Mutating a helical minibinder against an endonuclease

The target was an endonuclease, or possibly one domain of it. Its site combined helices, a strand and loops, with both hydrophobic and charged side chains. The binder was a 63-residue helical miniprotein.

Target sequence: MGANPRTKGQTGEREICKFFNDIYEEVYAALGMTYPEKPIAQRNQNQSAVGGCDITNTCFYAVEVKRQEQLSINTWWAQCVKSALEADKFPVLMYRQNKKPWRVVLYMNPIMLFADEAKHHPEDPPRCEISLEDFRIIFKSHAYEYIKRNGHA

Starting binder: MTKLEKIYKKVEDILDKEGKKLSPKEFQRLITIKGFAEAGDEEMVDYLMETMRFKKLKKALEV

A model of the two together, with the target as the first chain:
């Protein structure tokens, strides 16, 4: 079994924080903004004050991180959707098993639902699963626009 | 100005003036429209305008 579940979960969240903060360094540079000394994305350690997001300062995404071997993707997704709705954000579930890459679950972009299917589900599209590298491309683009208009992540 | 250039400019104006007041869904729809307008994809822009459920934004973007 390797590291205990609590330590593995904390390490997973730190990996995801690094993923976001690497993107923010690029975005801040592209916008000509001064990058802060402290990391922008951090593990959310205040369970009583904030909804179910695991990572702070992730623009309009509510991020849930799961670092464990037994998968419960449907259950995790339902919780992520509920937390995102409460925070008025988009749900993003990130999970990883030992010796496997991170996987990202998010709503499918409605434009990928060609023809009549997009007209039937404009507000609640199906979910999809992509690689962390592909999510980086999506997130960097959205973060650029969000930070440009809001002045912060 | 072309149709797409007019839409692009209107999206930029809304984002600059009201961006902080937009819901995440409104914000995402606008930046998506902006991206396809910038790429010259009129068919996708028309689709995004037609399927938008934010009536005030849809009216504000009409050319």
């Amino acid at each position: 079994m390797g590291a205990n579940p609590r330590t593995k979960g904390q390490t997973g969240e730190r990996e995801i924080c690094k993923f976001f903060n690497d993107i923010y360094e690029e975005v801040y540079a592209a916008l000509g903004m001064t990058y802060p000394e402290k990391p922008i994305a951090q593990r959310n350690q205040n369970q009583s004050a904030v909804g179910g997001c695991d990572i702070t300062n992730t623009c309009f995404y509510a991020v849930e991180v799961k670092r464990q071997e037994q998968l419960s993707i449907n259950t995790w997704w339902a919780q992520c959707v509920k937390s995102a709705l409460e925070a008025d954000k988009f749900p993003v579930l990130m999970y990883r098993q030992n010796k496997k890459p991170w996987r990202v679950v998010l709503y499918m972009n409605p434009i990928m639902l060609f023809a009549d299917e997009a007209k039937h589900h404009p507000e609640d599209p199906p979910r999809c699963e992509i690689s962390l590298e592909d999510f980086r491309i999506i997130f960097k683009s959205h973060a650029y626009e969000y930070i440009k208009r809001n002045g912060h992540a | 100005m072309t149709k797409l250039e007019k839409i692009y400019k209107k999206v930029e104006d809304i984002l600059d003036k009201e961006g902080k007041k937009l819901s995440p869904k409104e914000f995402q729809r606008l930046i998506t429209i902006k991206g396809f307008a910038e790429a010259g994809d009129e068919e996708m822009v028309d689709y995004l305008m037609e399927t938008m459920r934010f009536k005030k934004l849809k009216k504000a973007l009409e050319v």

All structures and binding outcomes here were predictions, with no experimental measurements behind them.

Initially, binder helix 1 lay beside target R149 and N150, helix 2 covered target F60, F90, H142, E145 and Y146, and helix 3 reached target I111. Each design added one mutation to the baseline, meaning the best sequence so far.

The first mutation, D16→E, lengthened a helix 1 residue that formed a salt bridge with target R149. Once it was in the sequence, predicted affinity was lower. The binder could no longer be placed reliably. Since the charge was conserved, the bridge may have depended on the shorter reach of aspartate.

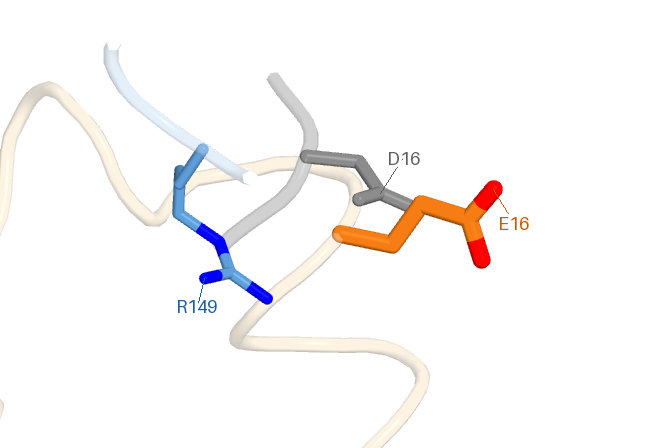
D16→E beside target R149, with the old side chain gray, the new one orange and the target's residues blue. In every panel, a dashed line is a polar contact in that particular model; the description keeps to bonds found in a majority of the models.

L15→W replaced the neighboring leucine, which rested against target R149. When it was introduced into the baseline, predicted binding declined. No dependable binding arrangement emerged, perhaps because the bulky indole did not fit beside the arginine.

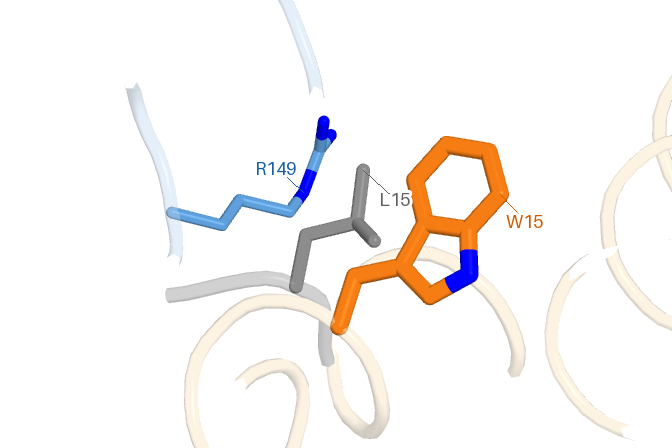
L15→W shown with target R149.

F27→Y added a hydroxyl to a helix 2 ring lying among target F60, E145, Y146 and R149. It seemed to diminish computed affinity. The binder's placement became uncertain. A hydroxyl is costly to bury without a hydrogen-bond partner, which may have been the difficulty.

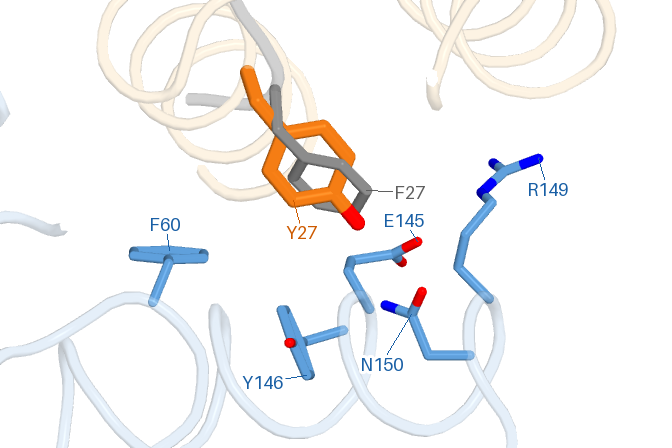
F27→Y among target F60, E145, Y146, R149 and N150.

E12→R reversed a helix 1 charge that paired with target R149 but also sat near the like-charged target E145. With this mutation, the modelled association seemed to deteriorate. The new contacts could not be assigned reliably. Facing R149 with another positive charge plausibly cost more than relieving the repulsion from E145 gained.

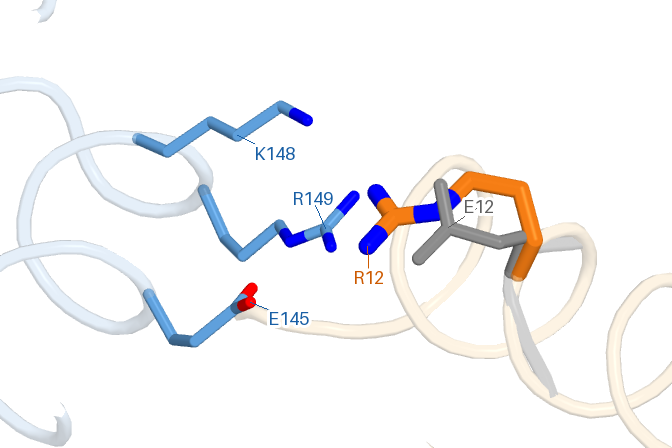
E12→R laid onto the earlier design's pose, with target E145, K148 and R149.

F27→V put a small, branched side chain where the ring had met target F60, E145, Y146 and R149. In this variant, the predicted interaction was weakened, and no clear docking arrangement remained. Taken with tyrosine, this suggested that the position needed both bulk and a nonpolar surface.

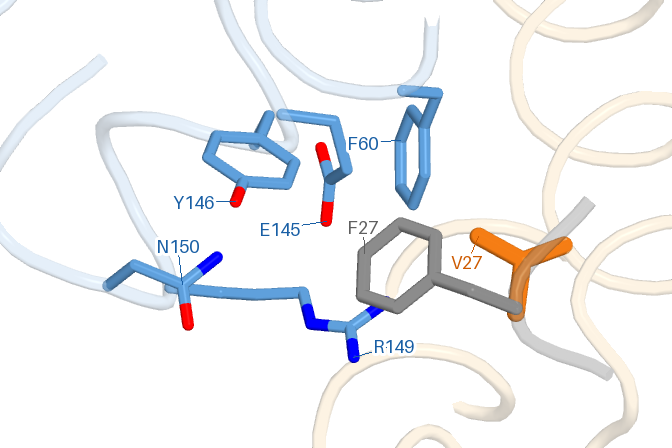
F27→V among target F60, E145, Y146, R149 and N150.

E50→K reversed the charge of a helix 3 residue that only grazed target K119. Once lysine was in place, predicted affinity was about the same, and the mutation was not kept. The lysine made no lasting target contact, so any attraction between the original glutamate and K119 probably counted for little.

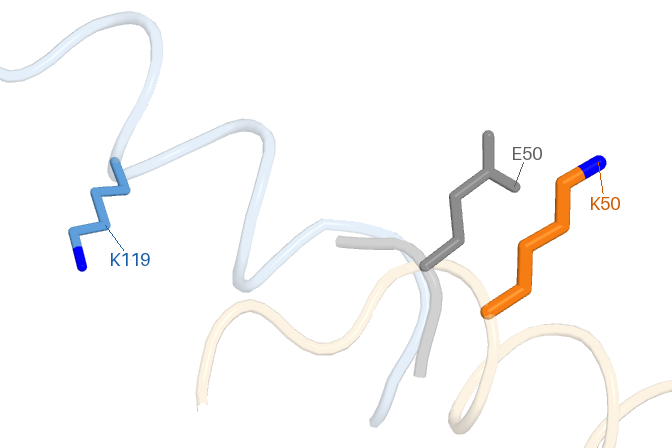
E50→K near target K119.

E50→G removed that side chain altogether, along with its glancing contact with target K119. When it entered the baseline, predicted binding held steady. Glycine had no consistent partner on the target, again suggesting a dispensable side chain. The baseline stayed unchanged.

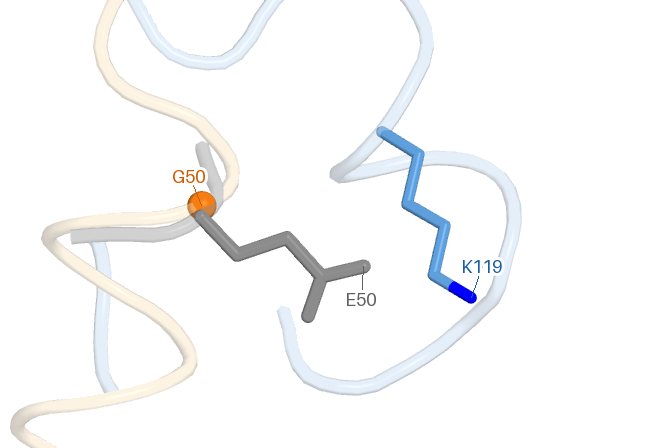
E50→G near target K119.

R53→P changed a binder loop residue that leaned on target P122 and E123. It seemed to leave computed affinity intact and was not carried forward. Proline touched target K119 instead, while binder K34 gained packing against target E145 and binder L48 lost target I111. These shifts may have roughly cancelled.

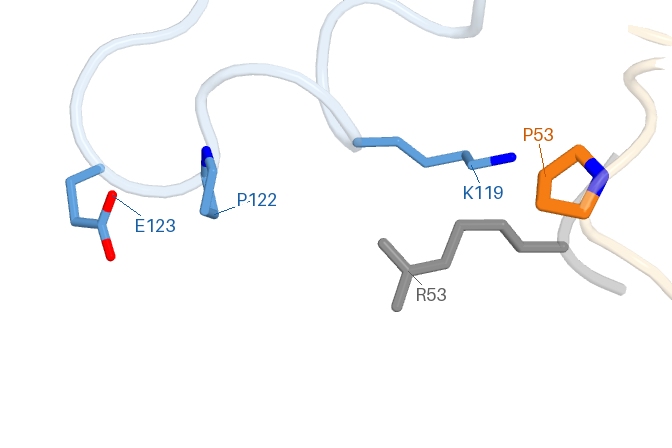
R53→P with target K119, P122 and E123.

Q28→F replaced a polar helix 2 residue that lay against target F90. With phenylalanine, the modelled association seemed to hold, so glutamine stayed. The ring kept F90 and also reached target P110 and H142. The contacts did not explain why this wider coverage brought no gain.

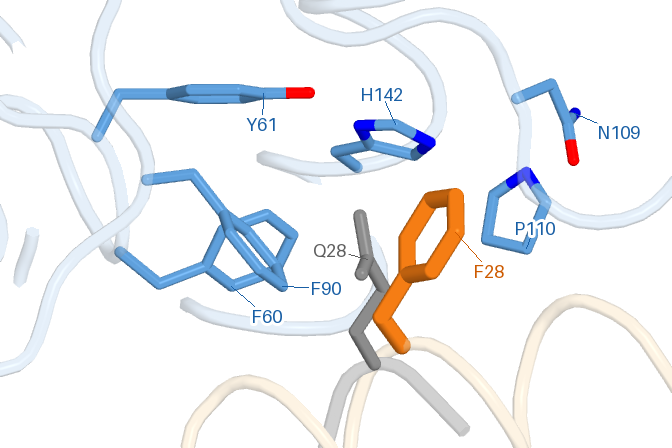
Q28→F with target F60, Y61, F90, N109, P110 and H142.

E50→L put a hydrophobic side chain where glutamate had brushed target K119. In this variant, the predicted interaction was preserved, and the starting sequence remained the baseline. Leucine found no regular contact either. Tolerance of lysine, glycine and leucine suggested that this position lay outside the working interface.

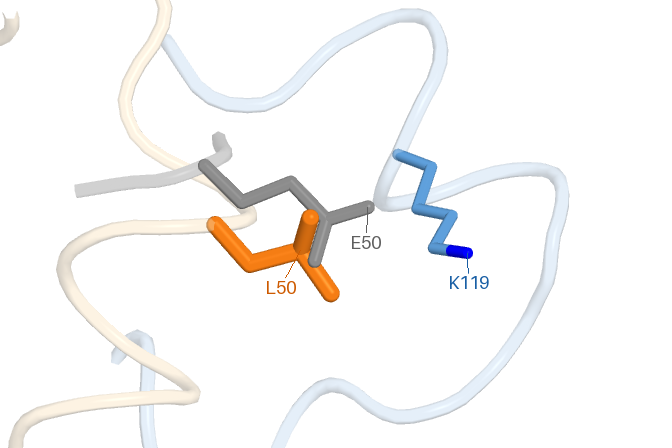
E50→L near target K119.

R29→F changed a helix 2 arginine that had no persistent target contact. Once it was in the sequence, predicted affinity was far higher, and this design became the baseline. The new ring settled against target F114. Binder Q28 also gained target F60 and F114, and binder I31 gained F60, although binder L48 lost target I111. The likely reason was that an idle, charged position now covered an aromatic surface and helped seat the rest of helix 2.

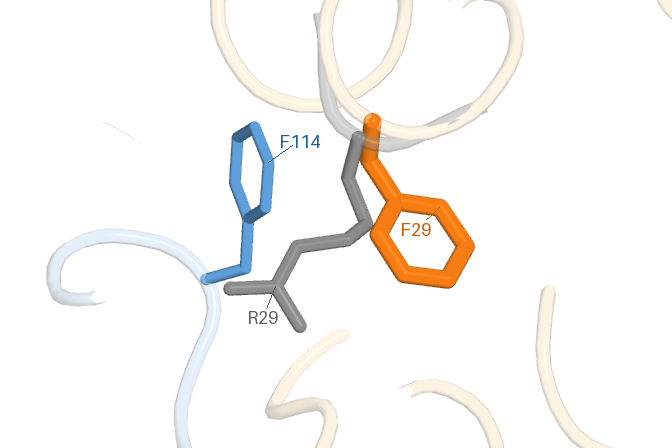
R29→F beside target F114.

K25→Q, made with F29 in place, neutralized a helix 2 lysine resting on target F90. When it was introduced, predicted binding declined. Glutamine still touched F90 and binder R53 gained target K119, but binder Q28 lost target F114, and binder T51 lost its backbone hydrogen bond with target D116. Those losses, or the removal of a positive charge near target D88, could have been responsible.

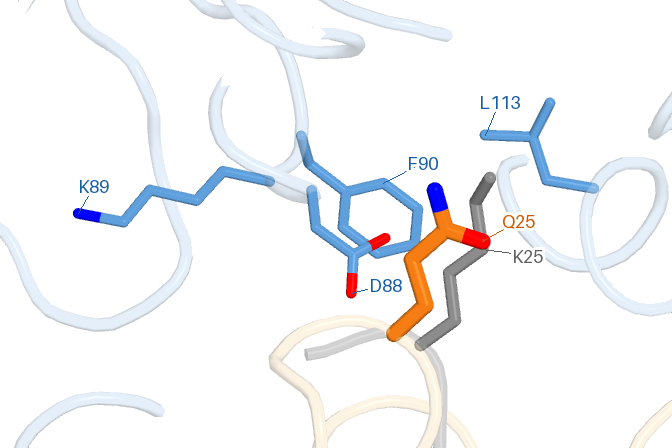
K25→Q with target D88, K89, F90 and L113.

G19→S added a side chain where helix 1 just skimmed target N150. It seemed to diminish computed affinity. Yet serine hydrogen-bonded to N150 and to the backbone of target R149, binder K25 formed a salt bridge with target D88, and binder Q28 hydrogen-bonded to target H142. Meanwhile, packing was lost between binder K20 and target N150, and between binder I31 and target F60. Polar bonds must compete with water, and these may not have repaid the lost packing.

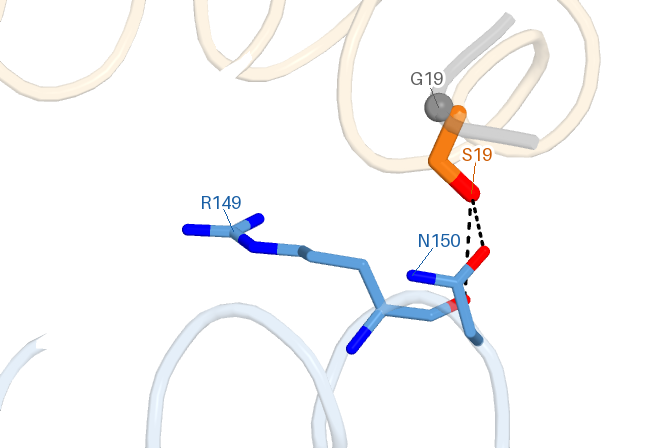
G19→S beside target R149 and N150.

M52→G stripped a binder loop residue that lightly touched target F114, A115 and D116. With glycine, the modelled association seemed to deteriorate. The position made no stable contact, and its neighbors lost their backbone hydrogen bonds, binder T51 with target D116 and binder R53 with target F114. Target I111 also exchanged binder T32 for Y47. Glycine may have left the loop too flexible to hold that backbone pairing.

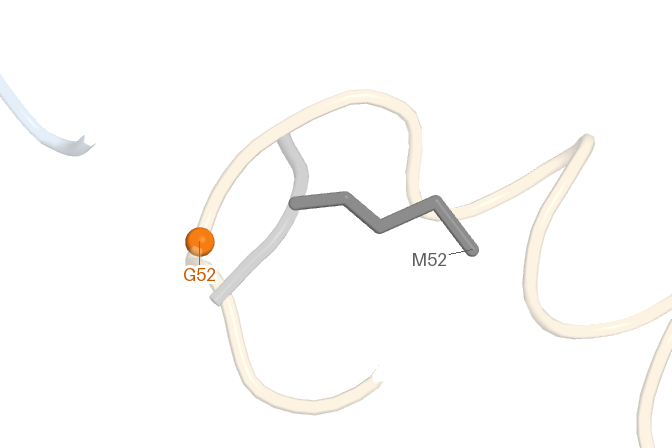
M52→G with the old binder laid onto the new pose and no target residue close enough to draw.

F27→E placed a carboxylate where the ring had contacted target F60, E145, Y146 and R149. In this variant, the predicted interaction was greatly weakened, and the complex had no trustworthy arrangement. Although R149 offered a possible partner, losing the ring and burying a negative charge near E145 probably outweighed it.

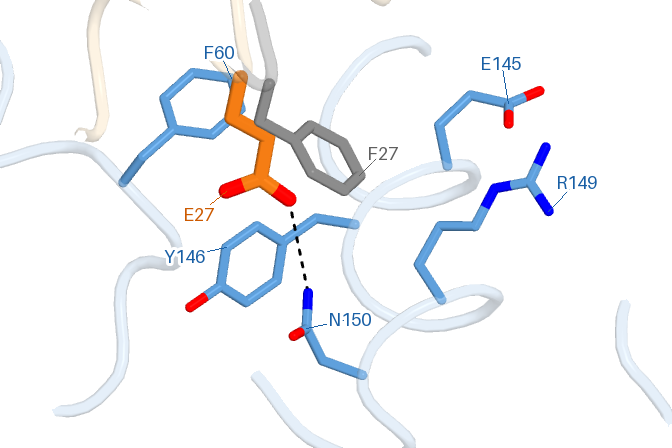
F27→E among target F60, E145, Y146, R149 and N150.

M52→Y put an aromatic ring in place of the methionine that skirted target F114, A115 and D116. Once it was in the sequence, predicted affinity was lower. Tyrosine found no lasting partner, binder Q28 and F29 both lost target F114, and binder P24 lost target K89. Together with glycine, this suggested that methionine helped shape the surrounding interface despite making little contact itself.

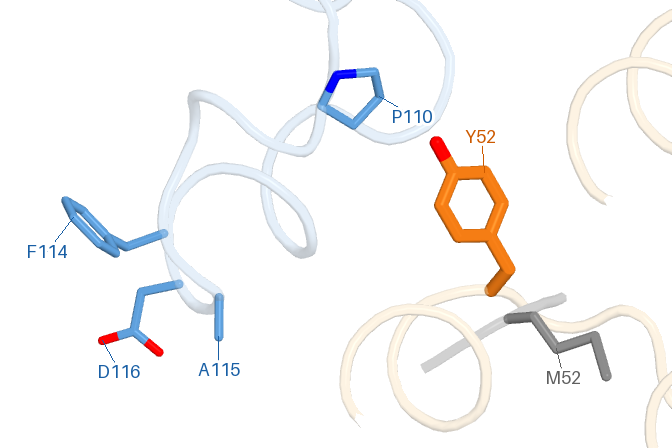
M52→Y with target P110, F114, A115 and D116.

Q28→L replaced the glutamine that, in the F29 baseline, touched target F60, F90 and F114. When it was introduced, predicted binding improved greatly, and the double mutant became the baseline. Leucine kept those partners and added target P110 and H142. Binder R53 gained target E117, while binder I31 lost target F60. A nonpolar side chain probably suited this aromatic patch better than an amide. Phenylalanine had brought no gain here, but it was tried without F29, so either shape or background could have explained the difference.

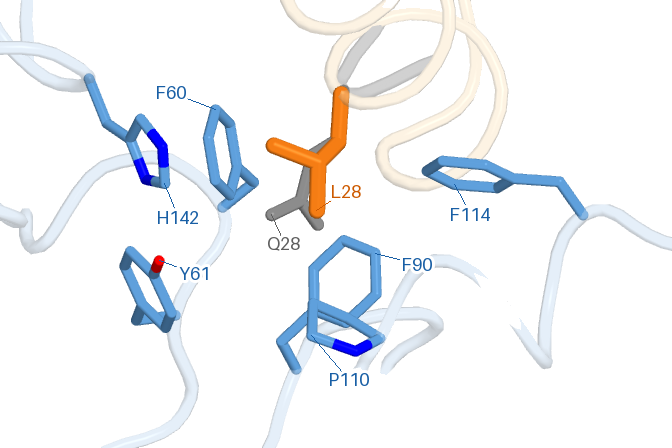
Q28→L with target F60, Y61, F90, P110, F114 and H142.

L28→M put a more flexible side chain in place of the leucine contacting target F60, F90, P110, F114 and H142. It seemed to leave computed affinity intact, and leucine was retained. Methionine kept all those partners except P110, while binder K25 lost target F90 and binder R53 lost its packing and salt bridge with target E117. Covering the aromatic patch apparently mattered more than these outer contacts.

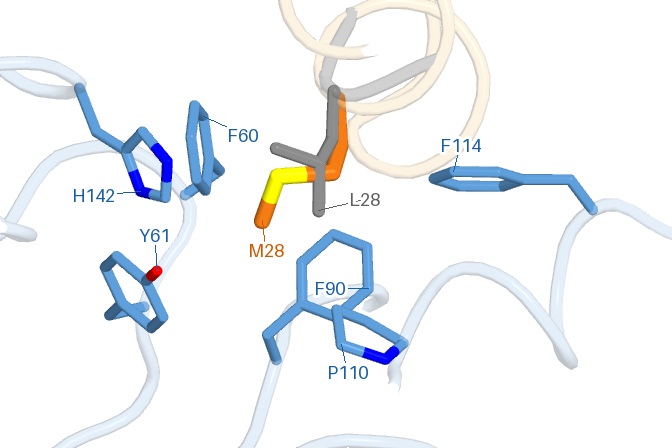
L28→M with target F60, Y61, F90, P110, F114 and H142.

The best design overall carried R29→F and Q28→L. It was predicted to bind far better than the starting sequence, with a confidently modelled interface.

Final binder: MTKLEKIYKKVEDILDKEGKKLSPKEFLFLITIKGFAEAGDEEMVDYLMETMRFKKLKKALEV

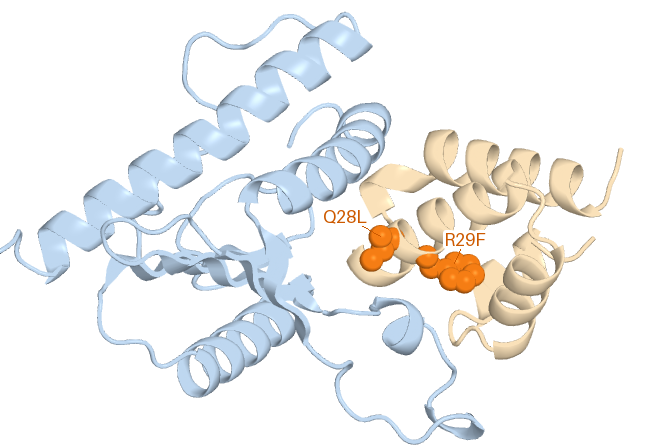
The whole final complex, with the target pale blue, the binder pale orange and the side chains that differ from the start as orange spheres.

Against this target, the predictions favored a hydrophobic face on binder helix 2. That meant phenylalanine at 27 against target F60 and Y146, leucine or methionine at 28 among target F60, F90 and F114, and phenylalanine at 29 against F114. Binder P24, I31 and T32 completed this face, although they were never varied.

Around that face, the predictions favored keeping binder E12, L15 and D16 about target R149, with glycine at 19 and lysine at 25. They also favored methionine at binder position 52, between the residues whose backbones paired with target D116 and F114. Binder position 50 accepted every replacement tried. Proline at 53 was tolerated only as tested in the starting design, before that residue made its later contacts.

The changes to avoid were a smaller or more polar residue at binder position 27, a positive charge at 12, extra length or bulk at 15, 16 or 19, glutamine at 25, and glycine or tyrosine at 52. Added hydrogen bonds did not guarantee better predicted binding, and both large gains came from placing nonpolar side chains against the target's aromatic residues.